# Side-chain edits in a minibinder against a carboxymuconolactone decarboxylase family protein

A phenylalanine at the start of a helix is the landmark of this site on a bacterial carboxymuconolactone decarboxylase family protein. Its ring lies in a mostly hydrophobic patch with charged edges, faced by a 77-residue helical minibinder. All structures and outcomes here are computed predictions, with no assay behind them.

Target sequence: MEKKITETKRLLHYTDKSIKEIAVVAALTAMGTATPQLKVHINAALNVGLTPEEISEIMILMSLYAGFPASLNGTFALKEVLEQRGSKK

Starting binder: SPDARAAFLESRRENQQQFLRELANIPNLEQRREAIEMALDIARRARERTSDPQIKAQLRDTMVQLARQLREVNRLD

Structure prediction before any mutation:
Amino acid sequence: MEKKITETKRLLHYTDKSIKEIAVVAALTAMGTATPQLKVHINAALNVGLTPEEISEIMILMSLYAGFPASLNGTFALKEVLEQRGSKK
Amino acid sequence: SPDARAAFLESRRENQQQFLRELANIPNLEQRREAIEMALDIARRARERTSDPQIKAQLRDTMVQLARQLREVNRLD
Repeated sequence: MEKKITETKRLLHYTDKSIKEIAVVAALTAMGTATPQLKVHINAALNVGLTPEEISEIMILMSLYAGFPASLNGTFALKEVLEQRGSKK
Repeated sequence: SPDARAAFLESRRENQQQFLRELANIPNLEQRREAIEMALDIARRARERTSDPQIKAQLRDTMVQLARQLREVNRLD
């Protein structure tokens, strides 16, 4: 029972908020024109439970489909967000 | 379709050549080095994640060209 409830909660989390943030991060990364908005949504993605590794995978995917400039910009934005969150202790 | 695939691969090649030119035009050597090193990491990870041998070959060539640029930056530093 407890394991089933935990798995259901995790699934709902991914299908609701985290899917929206994945889509927004991918779109803003591919566009490359709104880095402050991208950083806002990287933060939001982390807050709803995506890991830095999962967000990094989005950036790698962008190198395959949107190009290296978009992927590079997104990867630097992720790095900057993580540094800011680490320094807010 | 073979035609859509060929167009996709050519578009990737053109995008990567433009990217390499843009990197070489970064005037600040420290910023250029950082961008090249990050691009190398991205290319290595992309190559690990794709099973497409033609995309793998494109990424290997990009990594060779990025390594050349990094050596040039190190020579100028």

Initially, binder F19, I42, A43 and L59 surround target F68. The binder's helix 1 hydrogen-bonds to the target backbone, while helix 2 covers the patch between salt bridges to target E57 and K79. Every edit is made in the binder, and each variant is built on and compared with the best design so far.

1. V64A, in helix 3, is predicted to leave the stability of the complex essentially unchanged. Neither valine nor alanine keeps a contact with the target, so the shorter side chain has no interaction to lose.

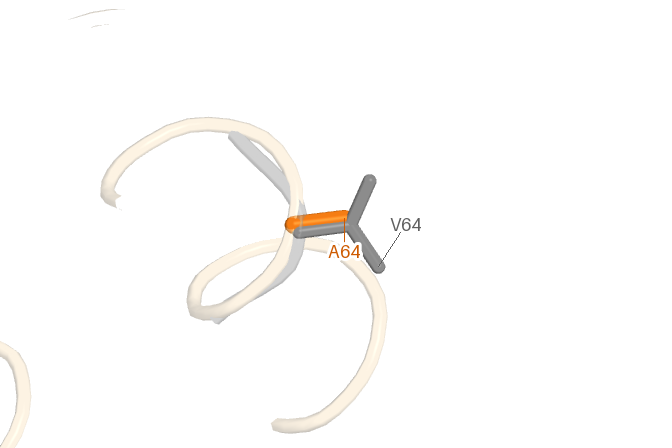
V64A, with the old side chain gray and the new one orange; target residues, blue in other close-ups, are too distant to appear. The close-ups each come from a single predicted structure, whose polar contacts are dashed; the text follows the consensus of the predictions, so the two can differ.

2. D61Q, also in helix 3, has no appreciable predicted effect. It removes a negative charge at a position where neither residue steadily touches the target.

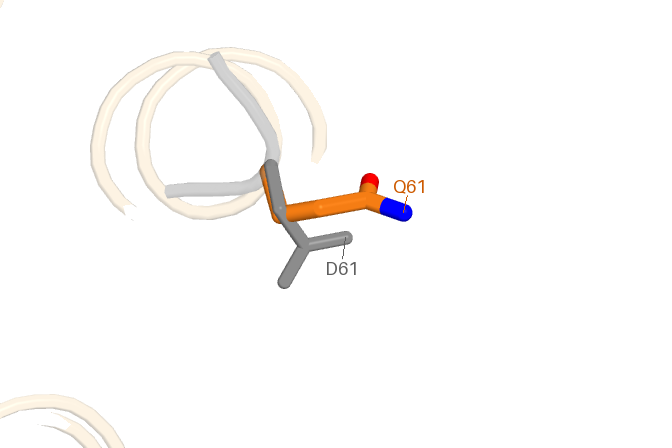
D61Q, with no target residue near enough to draw.

3. E34F+L59F, in helices 2 and 3, is predicted to destabilize the complex. Binder F34 still meets target F76 but cannot form glutamate's salt bridge to K79. Binder F59 reaches target L64 as well as F68, while binder N15, A46 and R49 lose contacts. The lost charge, the added bulk or both could be responsible.

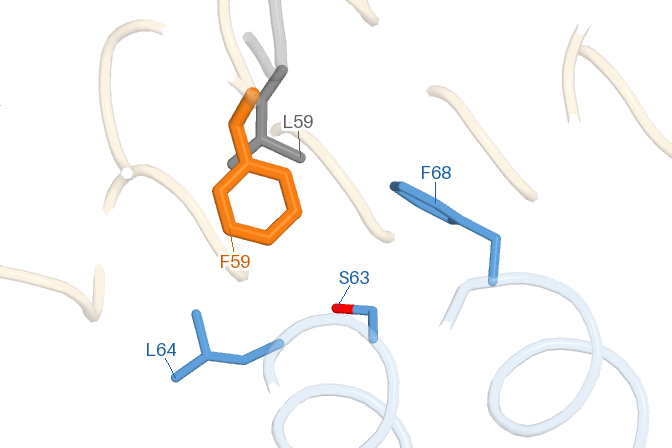
L59F beside target S63, L64 and F68.

4. F19W, in helix 1, is predicted to be neutral. Tryptophan stays against target F68 and P69 but leaves L72, and contacts from binder F8 and N15 lapse. The larger ring brings no evident benefit.

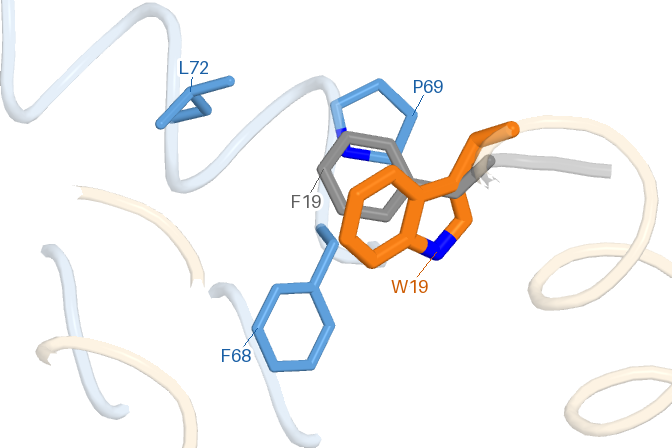
F19W with target F68, P69 and L72.

5. A46Y, in helix 2, is predicted to destabilize the complex strongly. Alanine rests against target L64, whereas the tyrosine variant cannot be placed reliably on the target. There is probably too little room here for an aromatic ring.

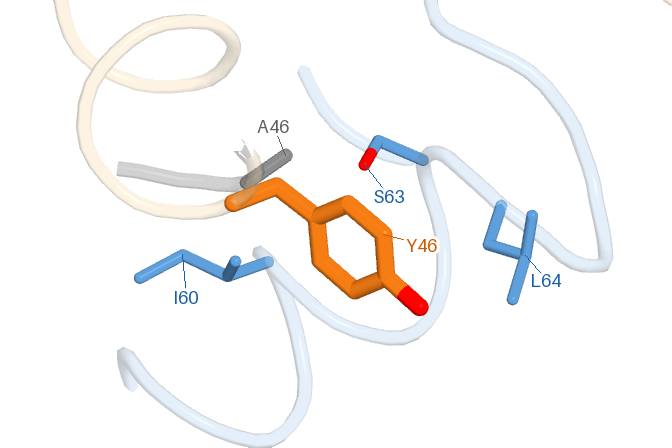
A46Y near target I60, S63 and L64.

6. N15S+R45G, in helices 1 and 2, is predicted to stabilize the complex, and both edits are carried forward. Binder position 15 loses its hydrogen bond to the backbone of target F68. Position 45 gives up its bond to target S56 and only grazes I60, from which binder I42 also withdraws. These losses do not explain the gain, and neither edit can be credited alone.

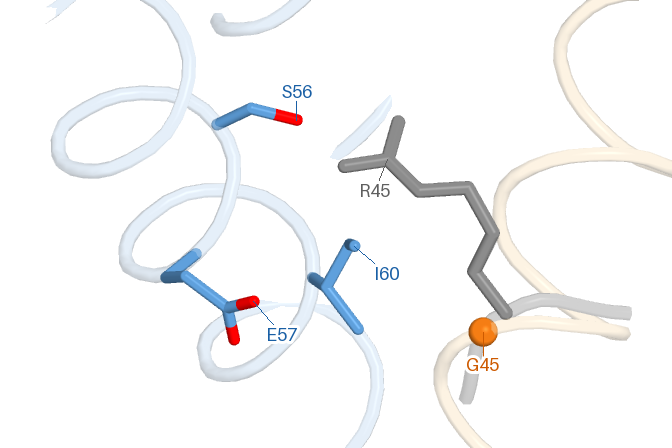
R45G with target S56, E57 and I60.

7. With Q16R, in helix 1, a large destabilization is predicted. Glutamine lies against target F68, but arginine finds no lasting partner. A longer, charged side chain seems poorly suited to the space beside this ring.

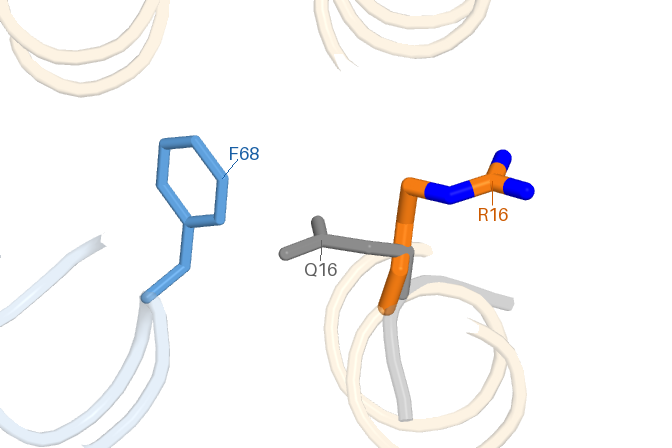
Q16R next to target F68.

8. R12Y, in helix 1, leaves predicted stability about the same and is not kept. Arginine's hydrogen bond to the backbone of target L64 gives way to one with the backbone of S63, and tyrosine leans on both residues. One donor apparently substitutes for another.

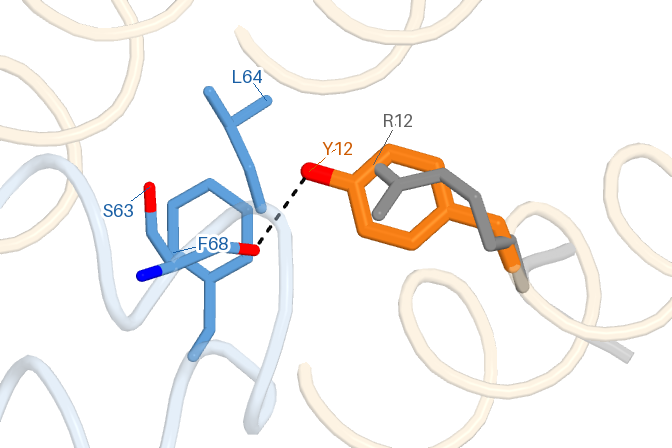
R12Y alongside target S63, L64 and F68.

9. M38L+L59R, in helices 2 and 3, is predicted to destabilize the complex severely. The binder sits differently: its residue 38 keeps target T75 but trades L72 and F76 for K79, and its residue 59 leaves target F68 for a salt bridge with E53. Lost hydrophobic coverage is a plausible cause, though each edit's share is unknown.

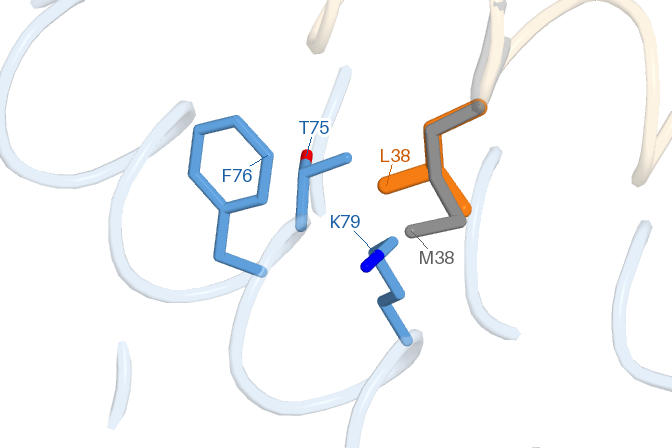
M38L with target T75, F76 and K79, the old binder superimposed on the new pose.

10. T62H, in helix 3, is predicted to stabilize the complex and joins the best design so far. Threonine has no persistent target contact, whereas histidine reaches target F68. Its ring probably helps enclose the phenylalanine.

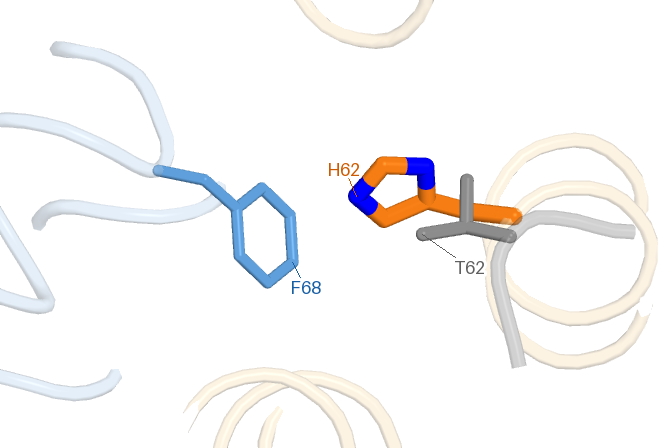
T62H beside target F68.

11. For F19N, in helix 1, the prediction is a more stable complex, and the edit is retained. Asparagine keeps target F68 and P69 while releasing L72. Binder S15 now touches target G67 and bonds to the F68 backbone, and binder R12 settles against target L64, although binder I42 and L59 lose contacts. The smaller residue may let helix 1 seat more closely.

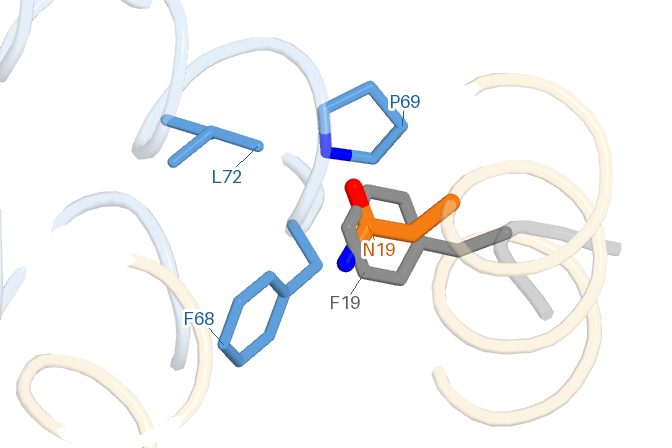
F19N with target F68, P69 and L72.

12. I42L, in helix 2, is predicted to destabilize the complex. Isoleucine touches target F68, L72 and T75; leucine keeps L72 but otherwise shifts to I60 and S71. Binder R12 also loses its packing against target L64. Since the isomers match in size, the position of the branch appears to matter.

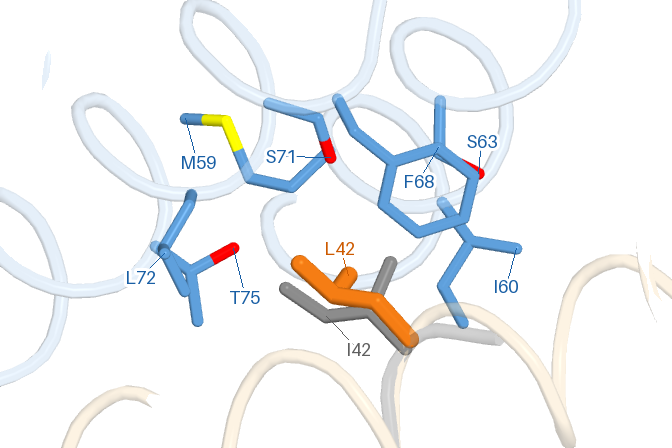
I42L among target I60, F68, S71, L72 and T75.

13. I42D, at the same position, is predicted to destabilize the complex greatly. No dependable binding arrangement emerges. Aspartate would put a charge where isoleucine meets target F68 and L72, and burying it there is likely to be costly.

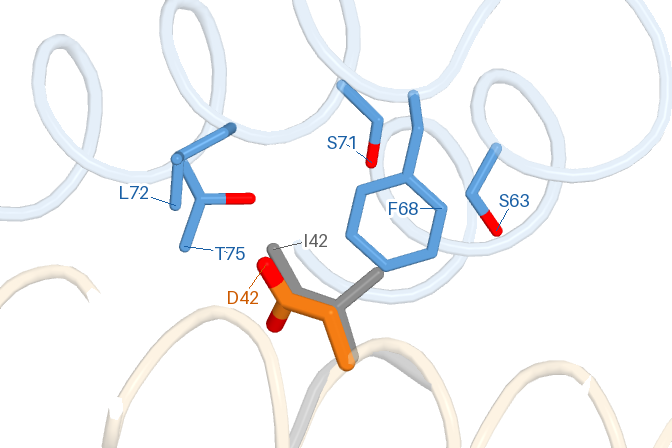
I42D superimposed on the earlier design's pose, with target S63, F68, S71, L72 and T75.

14. H62F, in helix 3, lowers the predicted stability of the complex. Both rings meet target F68, but binder R12, S15 and A39 lose their packing against target L64, G67 and L72, respectively. Histidine's smaller, polar ring may fit without disturbing the other helices.

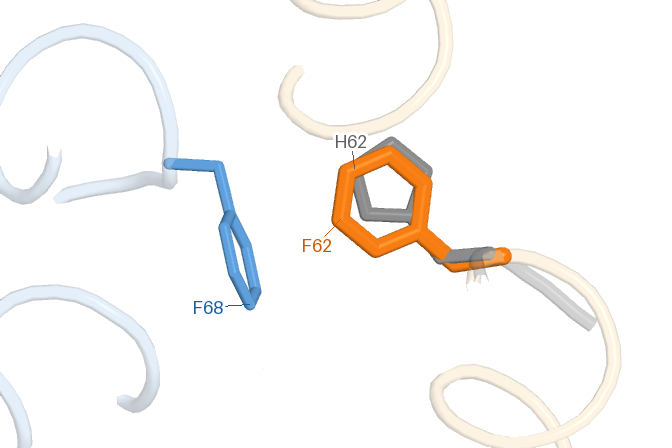
H62F next to target F68.

15. A35S+T50V, in helix 2 and the following loop, is predicted neither to stabilize nor to destabilize the complex, and is set aside. Binder position 35 still meets target F76, and position 50 still meets target L64. Both edits alter polarity with little change in size, which may explain the tolerance.

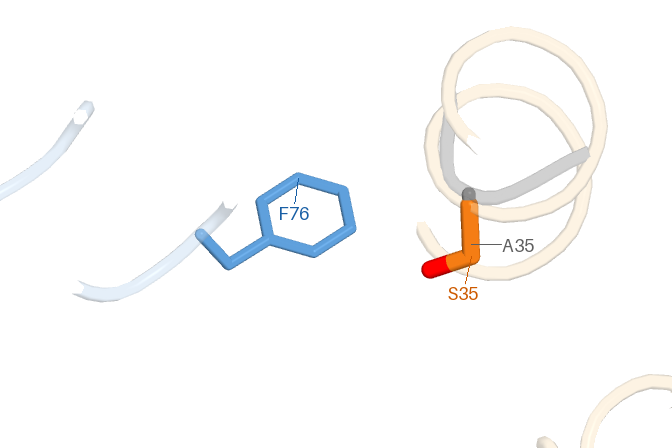
A35S beside target F76.

16. Q16N+H62L, in helices 1 and 3, is predicted to destabilize the complex. The shorter amide scarcely reaches target F68, while leucine maintains contact with it. Binder R12 loses its hydrogen bonds to the backbone of target S63 and L64, suggesting that helix 1 loosens, although the two edits cannot be separated.

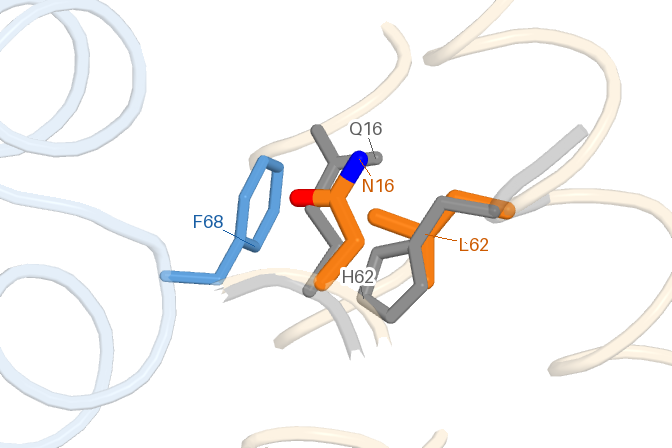
Q16N+H62L around target F68.

17. G45N, in helix 2, makes little difference to predicted stability, so glycine stays. Asparagine rests against target I60, which glycine only brushes, but the fuller contact appears to offer no net advantage.

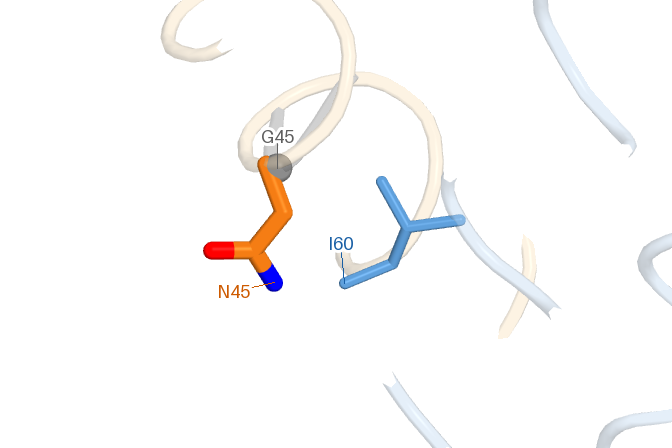
G45N near target I60.

18. S15N+G45R, restoring starting residues in helices 1 and 2, is predicted to destabilize the complex. Asparagine keeps serine's contacts, and arginine gains a hydrogen bond to target S56, a salt bridge to E57 and packing against I60. However, binder R12 and Q18 no longer pack against target L64 and P69, respectively. The polar gains may not offset a poorer fit along helix 1; which edit matters remains unresolved.

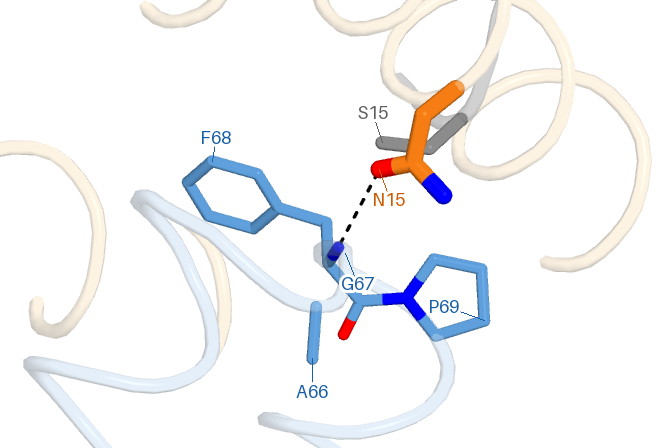
S15N with target A66, G67, F68 and P69.

19. A39I, in helix 2, is predicted to destabilize the complex sharply. Isoleucine retains alanine's contact with target L72 and adds F68. Yet binder R12 loses its bond to the target S63 backbone and its packing against L64, and binder S15 leaves target G67. The extra bulk may wedge helix 1 away.

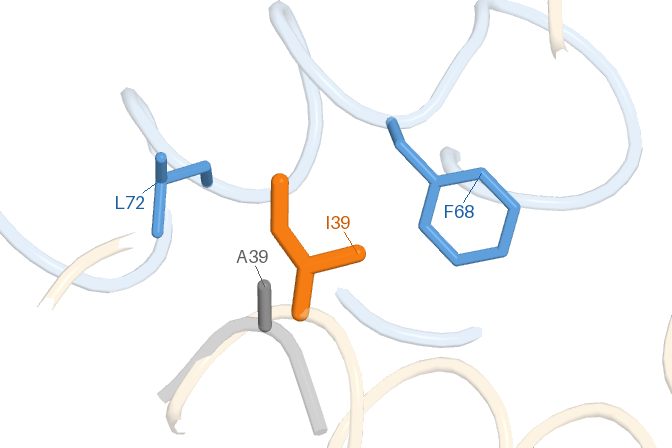
A39I beside target F68 and L72.

The best design overall is variant 11, which carries N15S+F19N+R45G+T62H. Its interface is modelled with confidence, and its complex is predicted to be far more stable than the starting one.

Final binder: SPDARAAFLESRRESQQQNLRELANIPNLEQRREAIEMALDIARGARERTSDPQIKAQLRDHMVQLARQLREVNRLD

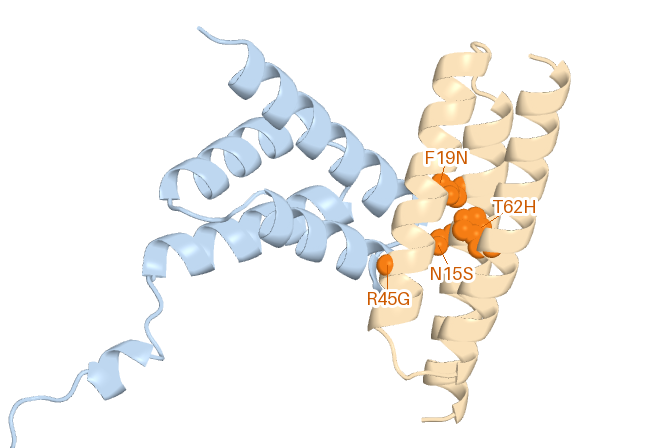
The final complex, with the target pale blue, the binder pale orange and side chains that differ from the start as orange spheres.

The predictions favor a binder that encloses target F68 without crowding it. Binder Q16, N19 and H62 supply polar side chains of moderate size around the ring, while I42 and A43 supply nonpolar surface. Isoleucine is preferred to leucine at binder position 42, and histidine to threonine or phenylalanine at 62.

Along helix 2, binder M38 covers target L72, T75 and F76, and small residues at 39 and 46 appear to allow a close approach to target L72 and L64. Binder E34 and R49 form flanking salt bridges with target K79 and E57, though neither is tested alone. On helix 1, binder positions 12 and 15 hydrogen-bond to the target backbone, with arginine or tyrosine serving at 12. Binder S15 and G45 are favored as a pair over asparagine and arginine.

The predictions argue against bulk at binder positions 39 and 46, aspartate at 42 and arginine at 16. Added contacts alone are a poor guide, because several variants that gain them also lose contacts from helix 1 and are predicted to be less stable.